# Mutations in an antibody Fv against NAD kinase

The target was NAD kinase (nadK) from Syntrophomonas wolfei subsp. wolfei.

Target sequence: MKIILVNNRFKENTEKKAQEIAGQLSALNVEVIIDNGLDEPYAGTVDFIMVLGGDGTMLRAARRYGQRAIPVLGVNMGTVGFLSNIEINELAEYLPLILREEYSLEARMMLEVAVFQQQSLLTRVFCLNELLLRSNSPRMLSFALEISGQKLEPYRGDGLIVSTTTGSTAYSLSAGGPIADPQLDAFIVTPVASHIINKRPLVVSPEREISLHLLEEREAIIGIDGQIKMDFGAENRVLIKRAPHPLLMVNLKAKPFFTSIDRSLQRQ

Starting Fv, numbered sequentially along each chain: VH: QVQLVQSGAEVKKPGASVKVSCKGSGYTFTGYYMYWVRQAPGQGLEWIGVINPDSGGTTYNQKFKDRATMTVDKSISTAYMELSRLRSDDTAVYYCARGHEYETYLDYFDLWGQGTLVTVSS VL: DIVMTQSPDSLAVSLGERATINCKSSQSVLYSYDNKNYLTWYQQKPGQPPKLLIYWASYRESGVPDRFSGSGSGTDFTLTISSLQAEDVAVYHCQQYYSTPLTFGQGTKLEIK

Co-folded model of the target and the binder:
């Protein structure tokens, strides 16, 4: 059995803990690859991914490995979030189940985000939570949203969020979007400080294709999962689709979404 | 080892073109954005542009947009920067540099080529 | 375009003393959503390419001595060398990577007094 162990090199205790867990797994004849973010993603075949840390570390793991259809387990190292399943002090208890593959999987929709300079592809990123388009100046943006070729009335305001249902509890929520059941596949399109009274959040079929571009020369930013930032101008456009593969999240311990919403949001 | 190796120094006349090469080795070439930067003698650093070595997509500094062309040959892990209609003030050391983080657009540079001196004189 | 202005243009510091180099951007390079400053410091010795020292304004690159530190936020940034060593004689550049075009400060030449 080969496992990728993902941690965040900037979190004080995760590096040492990752080495300890790798040692424990190696003693059980499990081959361990550590991904602390310093090197390129491991390209070889693996059976399982274990993420040590909070939601941010899971977001990076999802971007790196989410399209490879590998089971991913979130192991909480302190602050409870929406994407961890077990606590670090429970790992020894659940490890036999992991090794026997006695767990269930929950599929979480991902976004495929493509950013163009005119007609040339600059980047393609798969993400779990959201794309944020936002003004990079005191001036508001004027921008176009198209959904499967249907042009909506121009937007004016600070920006727009296109999120998954998993991302509904992230920046989309702060901008006034709904909390969505993460088992649903949908886009949630949430305006940021819109000056157009009738621009409401939209819930959109995952089969749709979403396109954004600026209508005026303005300095703007694309943010992806709150972790990737790129500038965005009048010669750029972004295309957003459902990613070909969902993130396959491991469930070892029951974690009821609806009864835990308030605790999870308060502890973020 | 992980490195960027550039082509050798060039001497050109005004009005000519120069094409500088940059070969990446020891890492997944298409997984990291490639940047071009120049430094005139006694001057600061000046960014020319960035290329996605997987897609060929580019963003240029507007100062160079009409004269610079960045390309990639993925089969030999090599990036190129061509500057046309050369002037004497294009005399500089031209660097390629790799973005720090895998598949991250607009990044800081953790790896630099050794530099290519281009001298433009009549 | 974000203009990066370094001060001083050159400075001389005695061995073992503190050296301080300032960098100011014409607009903020702080991204509020990740709370990171998109600012980097490079060291460049004669005849060599720049070498990464500090990223995200304050994070030291692997292998960089502890005497190097970065501080500041928004528009005002500082590179500090707490105890100058002979090998620290170089030109130091700040760079923003917040938006295109990527821009550098003009450089600060550091010498032993």
């Amino acid at each position: 059995m080969k496992i990728i162990l993902v941690n965040n090199r900037f979190k004080e205790n995760t590096e040492k803990k990752a080495q300890e867990i790798a040692g424990q797994l190696s003693a059980l004849n499990v081959e361990v690859i550590i991904d602390n973010g310093l090197d390129e993603p491991y390209a070889g075949t693996v059976d399982f991914i274990m993420v040590l840390g909070g939601d941010g570390t899971m977001l990076r793991a999802a971007r790196r490995y989410g399209q490879r259809a590998i089971p991913v387990l979130g192991v909480n190292m302190g602050t409870v979030g929406f994407l961890s399943n077990i606590e670090i002090n429970e790992l020894a208890e659940y490890l036999p189940l992991i090794l026997r593959e006695e767990y269930s999987l929950e599929a979480r929709m991902m976004l495929e985000v493509a950013v163009f300079q005119q007609q040339s592809l600059l980047t393609r990123v798969f993400c779990l939570n959201e794309l944020l388009l936002r003004s990079n100046s005191p001036r508001m943006l004027s921008f176009a949203l198209e959904i499967s070729g249907q042009k909506l009335e121009p937007y004016r305001g600070d920006g727009l969020i296109v999120s998954t249902t998993t991302g509904s509890t992230a920046y989309s929520l702060s901008a006034g979007g709904p909390i969505a059941d993460p088992q649903l596949d949908a886009f949630i399109v949430t305006p940021v400080a819109s000056h157009i009274i009738n621009k409401r959040p939209l819930v959109v079929s995952p089969e749709r294709e979403i396109s954004l571009h600026l209508l005026e020369e303005r300095e703007a930013i694309i943010g992806i999962d709150g972790q990737i930032k790129m500038d965005f101008g009048a010669e750029n456009r972004v295309l957003i689709k459902r990613a070909p593969h969902p993130l396959l999240m491991v469930n070892l311990k029951a974690k009821p979404f609806f009864t835990s919403i308030d605790r999870s949001l308060q502890r973020q | 080892q992980v490195q960027l190796v550039q082509s050798g120094a060039e001497v050109k006349k005004p009005g000519a073109s120069v094409k500088v090469s940059c070969k990446g080795s020891g890492y997944t070439f298409t997984g990291y954005y490639m940047y071009w930067v120049r430094q005139a003698p006694g001057q600061g650093l000046e960014w020319i542009g960035v290329i996605n070595p997987d897609s060929g997509g580019t963003t240029y500094n507007q100062k160079f947009k009409d004269r610079a062309t960045m390309t990639v040959d993925k089969s030999i892990s090599t990036a190129y920067m061509e500057l046309s209609r050369l002037r004497s003030d294009d005399t500089a050391v031209y660097y390629c540099a790799r973005g720090h983080e895998y598949e991250t657009y607009l990044d800081y540079f953790d790896l630099w080529g050794q530099g290519t001196l281009v001298t433009v004189s009549s | 375009d974000i203009v990066m202005t370094q001060s001083p243009d050159s400075l001389a510091v005695s061995l073992g003393e503190r050296a301080t180099i300032n960098c100011k951007s014409s607009q903020s390079v702080l991204y509020s959503y990740d709370n990171k400053n998109y600012l980097t410091w490079y060291q460049q010795k004669p005849g060599q390419p720049p070498k990464l020292l500090i990223y995200w304004a304050s994070y030291r690159e692997s292998g960089v001595p502890d005497r190097f530190s970065g501080s500041g936020s928004g528009t005002d940034f500082t590179l500090t060398i707490s105890s100058l060593q002979a090998e620290d004689v170089a030109v130091y550049h700040c760079q923003q990577y917040y938006s295109t075009p990527l821009t550098f400060g003009q450089g600060t030449k550091l010498e032993i007094k």

All structures and effects on binding came from computation, not from experiment.

## H:H100P and L:S32D

In the variant with heavy-chain H:H100P and light-chain L:S32D, predicted recognition of the target was far poorer. H:H100, in CDR-H3, had grazed R9 (target residues carry no prefix), while L:S32, in CDR-L1, had no stable partner. The mutant could not be placed reliably on the target. Proline may have distorted the loop, but this variant did not separate the mutations.

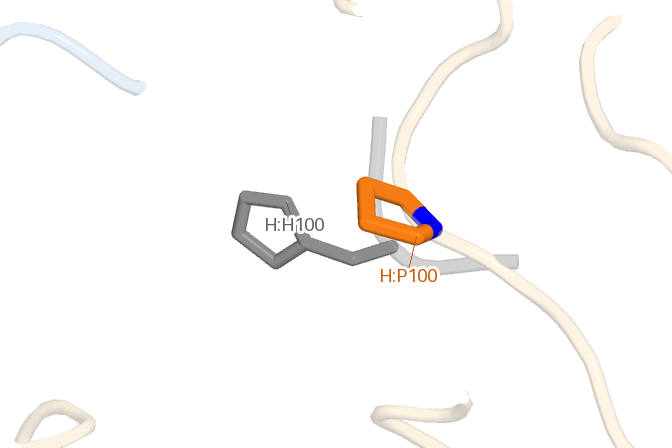
H:H100P, with the old binder overlaid on the new pose (old side chain gray, new orange) and no target residue, otherwise blue, near enough to draw. Each close-up shows one of several predicted models, with close polar atoms joined by dashes; the text counts only contacts that most of the models share.

## L:S32D and L:L102W

With L:S32D and L:L102W, predicted binding moved upward, and this variant became the template. L:D32 came just within reach of R134, whose positive charge suits a carboxylate. Position L:102, in CDR-L3, made no lasting contact as leucine or tryptophan. Neither mutation was isolated, but tolerance of the aspartate here suggested that proline had caused the earlier loss.

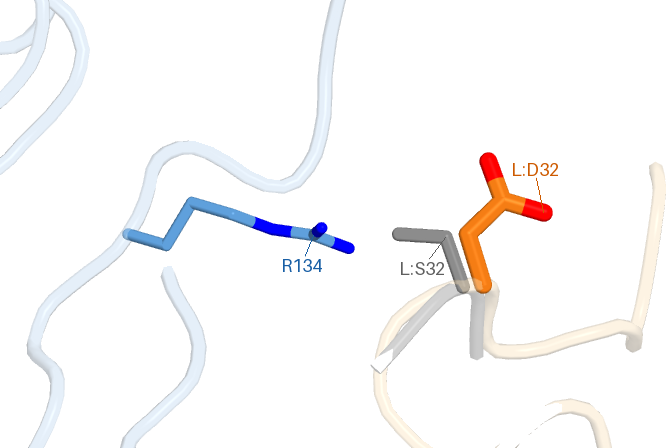
L:S32D beside target R134.

## H:Y33W, H:D107G and L:D32E

The H:Y33W, H:D107G, L:D32E mutant was expected to bind much as the template did, and was not kept. In CDR-H1, H:Y33 had hydrogen-bonded to T123 and the L122 backbone; tryptophan, lacking the hydroxyl, lay against those residues instead. L:E32 lost the faint contact with R134, and H:107 had no steady partner before or after.

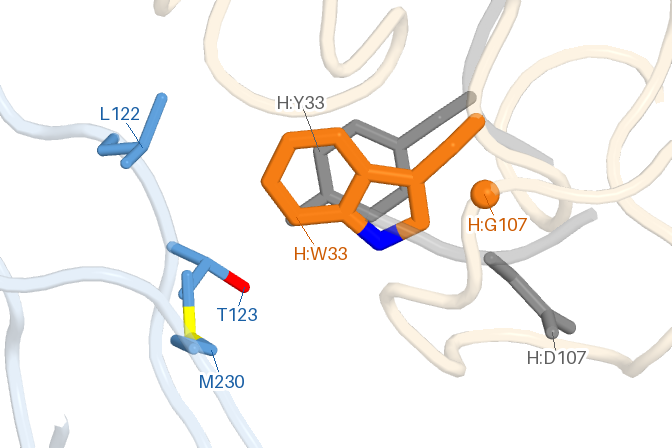
H:Y33W and H:D107G with target L122, T123 and M230.

## L:T100Y and L:W102L

Next to the template, the L:T100Y, L:W102L variant was predicted to bind far worse. L:T100, in CDR-L3, had sat against D231 and hydrogen-bonded to it through both backbone and side chain. No dependable binding mode emerged afterward, plausibly because a bulky ring could not fit where the small threonine had.

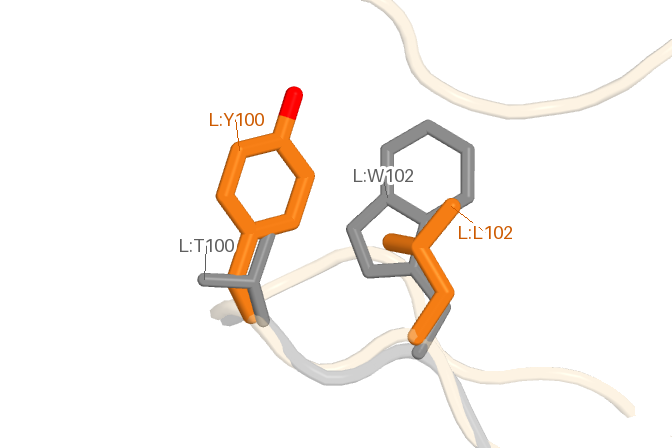
L:T100Y and L:W102L, with the old binder overlaid on the new pose and no target residue within drawing range.

## H:E101G and L:W102L

In the H:E101G, L:W102L variant, modelled recognition was intact, and the template stayed. Neither position engaged the target steadily in either form. Elsewhere, E40 lost a hydrogen bond from the H:T28 backbone and gained one from H:Y32. Since L:W102L was tolerated here, L:T100Y was the likelier cause of the preceding drop.

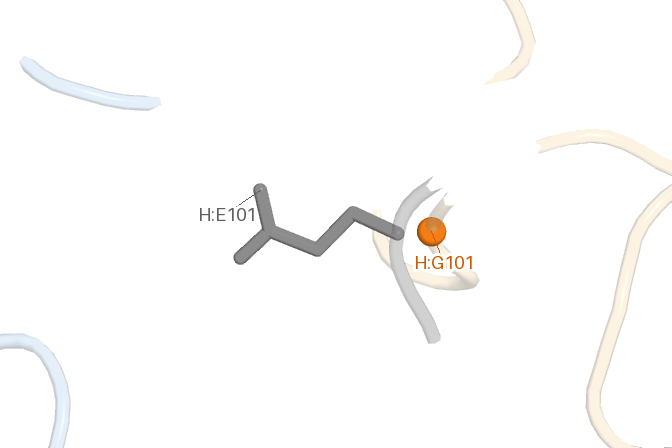
H:E101G, with no target residue close enough to show.

## H:N52D and L:W102L

H:N52D with L:W102L sent predicted binding sharply downward. H:N52, in CDR-H2, had hydrogen-bonded to the L122 backbone, whereas aspartate only brushed that residue. H:Y33 lost its bond to the same backbone, and L:102 remained out of contact. Aspartate lacks the hydrogen-bond donor of asparagine's amide, which probably mattered along this target strand.

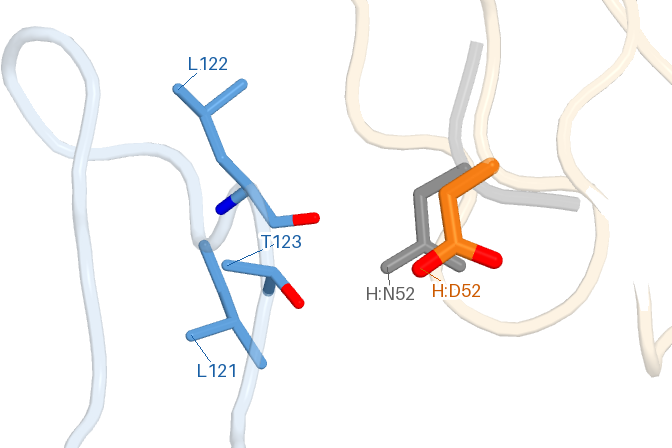
H:N52D near target L121, L122 and T123.

## H:H100L and L:W102L

The H:H100L, L:W102L mutant was expected to bind about as avidly as the template, and was set aside. H:L100 lightly touched L38, where histidine had made no stable contact, and L:102 still made none. H:E103 gained a salt bridge to R63, perhaps offset by losses such as the contact between H:Y102 and E40.

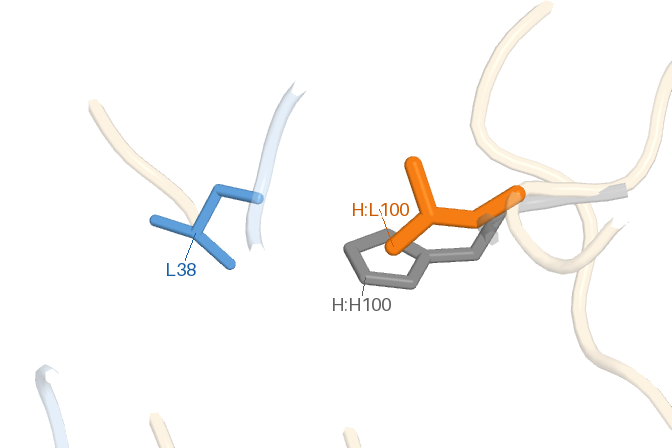
H:H100L beside target L38.

## H:T59K and H:Y102H

Next to the template, the H:T59K, H:Y102H variant was predicted to bind slightly better, and both mutations were carried forward. In CDR-H2, H:T59 had only skimmed L122; the longer lysine rested against L122 and Q117 and hydrogen-bonded to the latter. In CDR-H3, histidine preserved tyrosine's packing with E40 and P41, while neighboring H:E103 gained a salt bridge to R63. Lysine's reach offered a plausible explanation, though it was not tested alone.

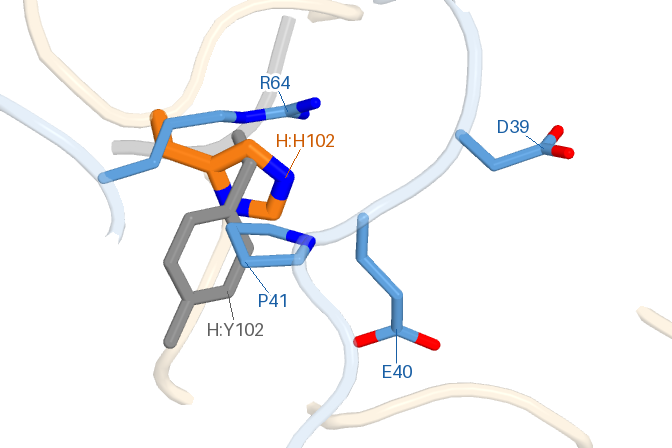
H:Y102H with target D39, E40, P41 and R64.

## H:K59T, H:H102Y and L:W102R

In the H:K59T, H:H102Y, L:W102R variant, computed recognition was much poorer. Threonine gave up the Q117 hydrogen bond, H:Y102 still lay against E40 and P41, and the bridge from H:E103 to R63 disappeared. The heavy-chain reversions merely undid a slight gain, which implicated L:R102 despite its new salt bridge to D231. The contacts did not explain so large a fall; burying a charge where the antibody chains meet may have been costly.

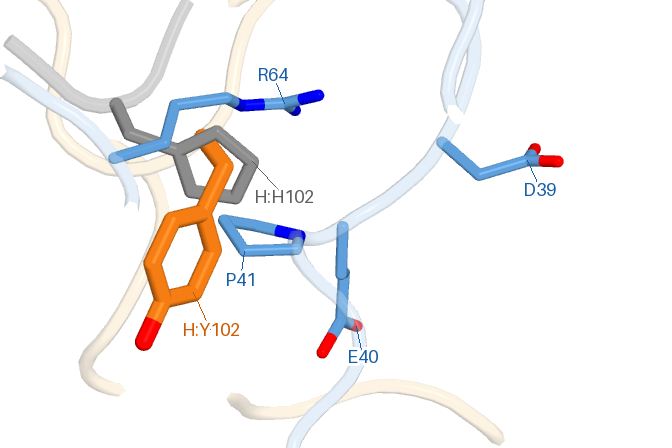
H:H102Y with target D39, E40, P41 and R64.

## H:H100R, H:H102Y and L:W102L

H:H100R, H:H102Y and L:W102L together left predicted binding level, so the template stood. Unlike histidine, H:R100 reached L38 and hydrogen-bonded to its backbone, but it also approached the like-charged R9, possibly cancelling the benefit. H:Y102 kept P41 and exchanged E40 for R64, while L:102 stayed unengaged.

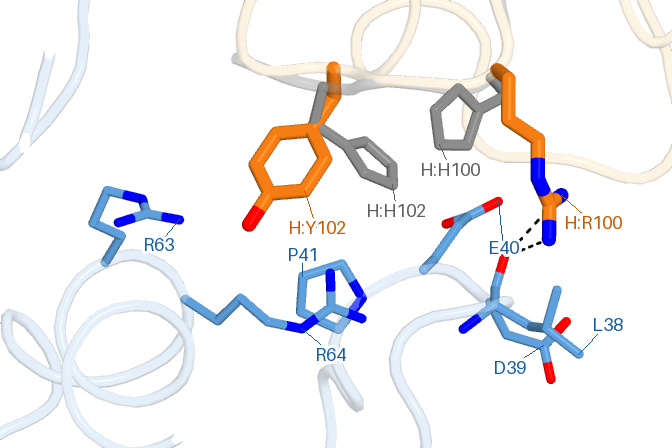
H:H102Y and H:H100R with target L38, D39, E40, P41, R63 and R64.

## H:Y33W and L:Y59F

The H:Y33W, L:Y59F mutant was expected to match the template, and was not adopted. Tryptophan again traded hydrogen bonds for packing against L122 and T123, while H:S55 picked up a bond to the L122 backbone. In CDR-L2, phenylalanine met F10 as tyrosine had, suggesting that the hydroxyl was dispensable there.

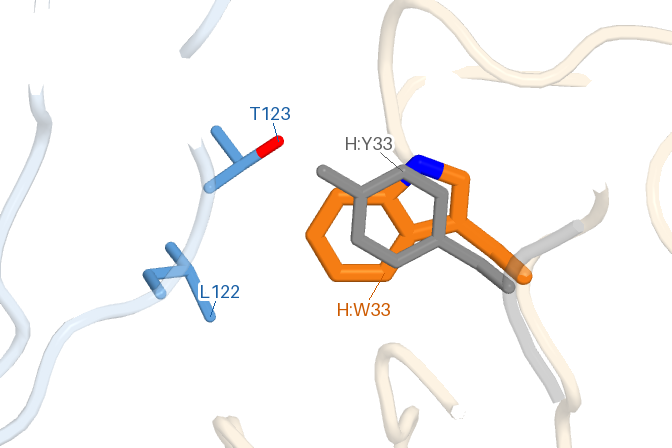
H:Y33W beside target L122 and T123.

## H:H100R

Next to the template, the H:H100R variant was predicted to bind about equally well, and the template was retained. Histidine had lacked a steady partner, and arginine gained only proximity to the positive R9. Elsewhere, L:W56 met F10 and H:Y105 lost contacts with D231. Arginine alone thus appeared tolerated without helping.

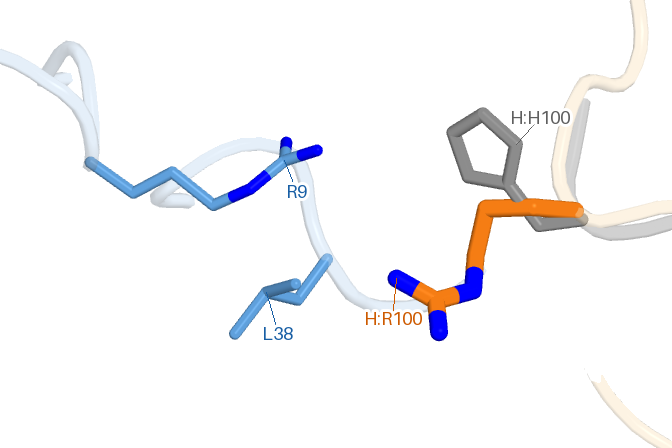
H:H100R near target R9 and L38.

## H:Y33W, H:H100R and H:H102Y

In the H:Y33W, H:H100R, H:H102Y variant, predicted recognition was essentially unchanged, leaving the template in place. H:W33 leaned on L122 and T123 in place of tyrosine's hydrogen bonds, and H:R100 bonded to the L38 backbone while lying near R9. H:Y102 held P41 but lost histidine's contact with E40.

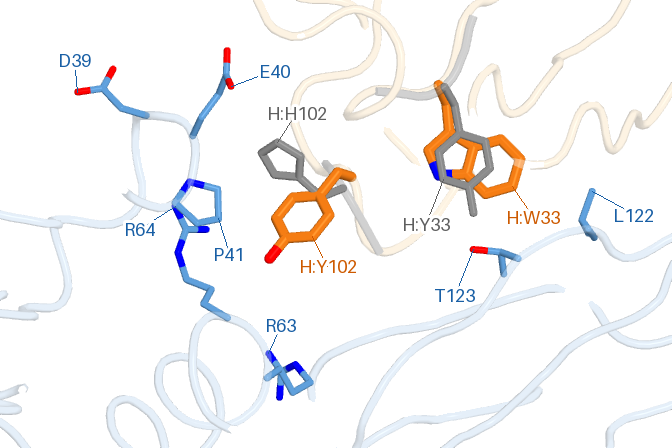
H:H102Y and H:Y33W with target D39, E40, P41, R63, R64, L122 and T123.

## H:Y33W, H:H100R and L:W102L

With H:Y33W, H:H100R and L:W102L, predicted binding rose, and the variant became the template. H:W33 covered L122 and T123, and new hydrogen bonds from H:N52 to T123 and from H:S55 to the L122 backbone may have replaced those of tyrosine. H:R100 just grazed L38, and L:102 still had no stable partner. Each mutation had also appeared in neutral variants, so the gain seemed to belong to the combination, for reasons the contacts left unclear.

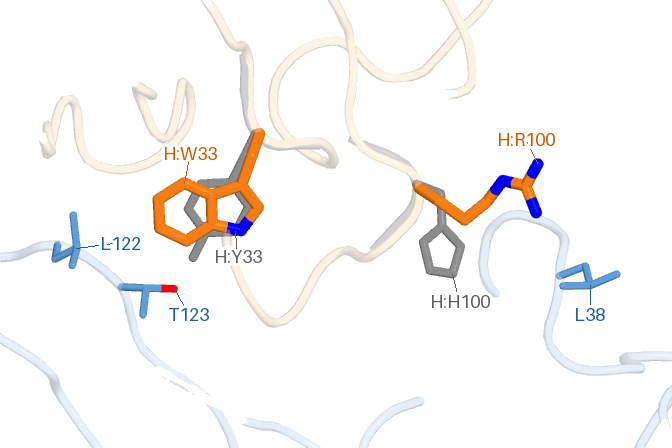
H:Y33W and H:H100R with target L38, L122 and T123.

## H:Y33W, H:T59K, H:H100R, H:Y102H and L:S32D combined

That last template was the best design overall, with a confidently modelled interface and far better predicted binding than the starting Fv.

Final sequence: VH: QVQLVQSGAEVKKPGASVKVSCKGSGYTFTGYWMYWVRQAPGQGLEWIGVINPDSGGTKYNQKFKDRATMTVDKSISTAYMELSRLRSDDTAVYYCARGREHETYLDYFDLWGQGTLVTVSS VL: DIVMTQSPDSLAVSLGERATINCKSSQSVLYDYDNKNYLTWYQQKPGQPPKLLIYWASYRESGVPDRFSGSGSGTDFTLTISSLQAEDVAVYHCQQYYSTPLTFGQGTKLEIK

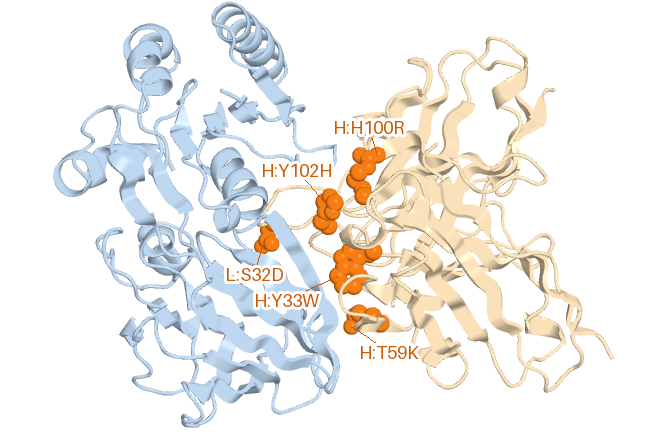
The whole final complex, with the target pale blue, the binder pale orange and side chains that differ from the start as orange spheres.

Along the target strand from L121 to T123, the predictions favored an aromatic ring at H:33 supported by neutral hydrogen-bonding side chains at H:N52 and H:S55, with a long lysine at H:59 reaching Q117. The stretch from I228 to D231 was held by H:E103 through H:L106, by light-chain tyrosines around K229, and by the small hydroxyl-bearing L:T100.

Around these strands, the favored design set acidic L:D32 and H:E103 against R134 and R63, respectively. It also placed rings at H:102 against E40 and P41, at L:33 against L132, R134 and Y171, and at L:59 against F10. H:100 accepted histidine, leucine or arginine, and L:102 accepted hydrophobic leucine or tryptophan.

Although each was tried only alongside other mutations, the predictions argued against proline at H:100, aspartate at H:52, a bulky ring at L:100 and arginine at L:102, even though that arginine added a salt bridge.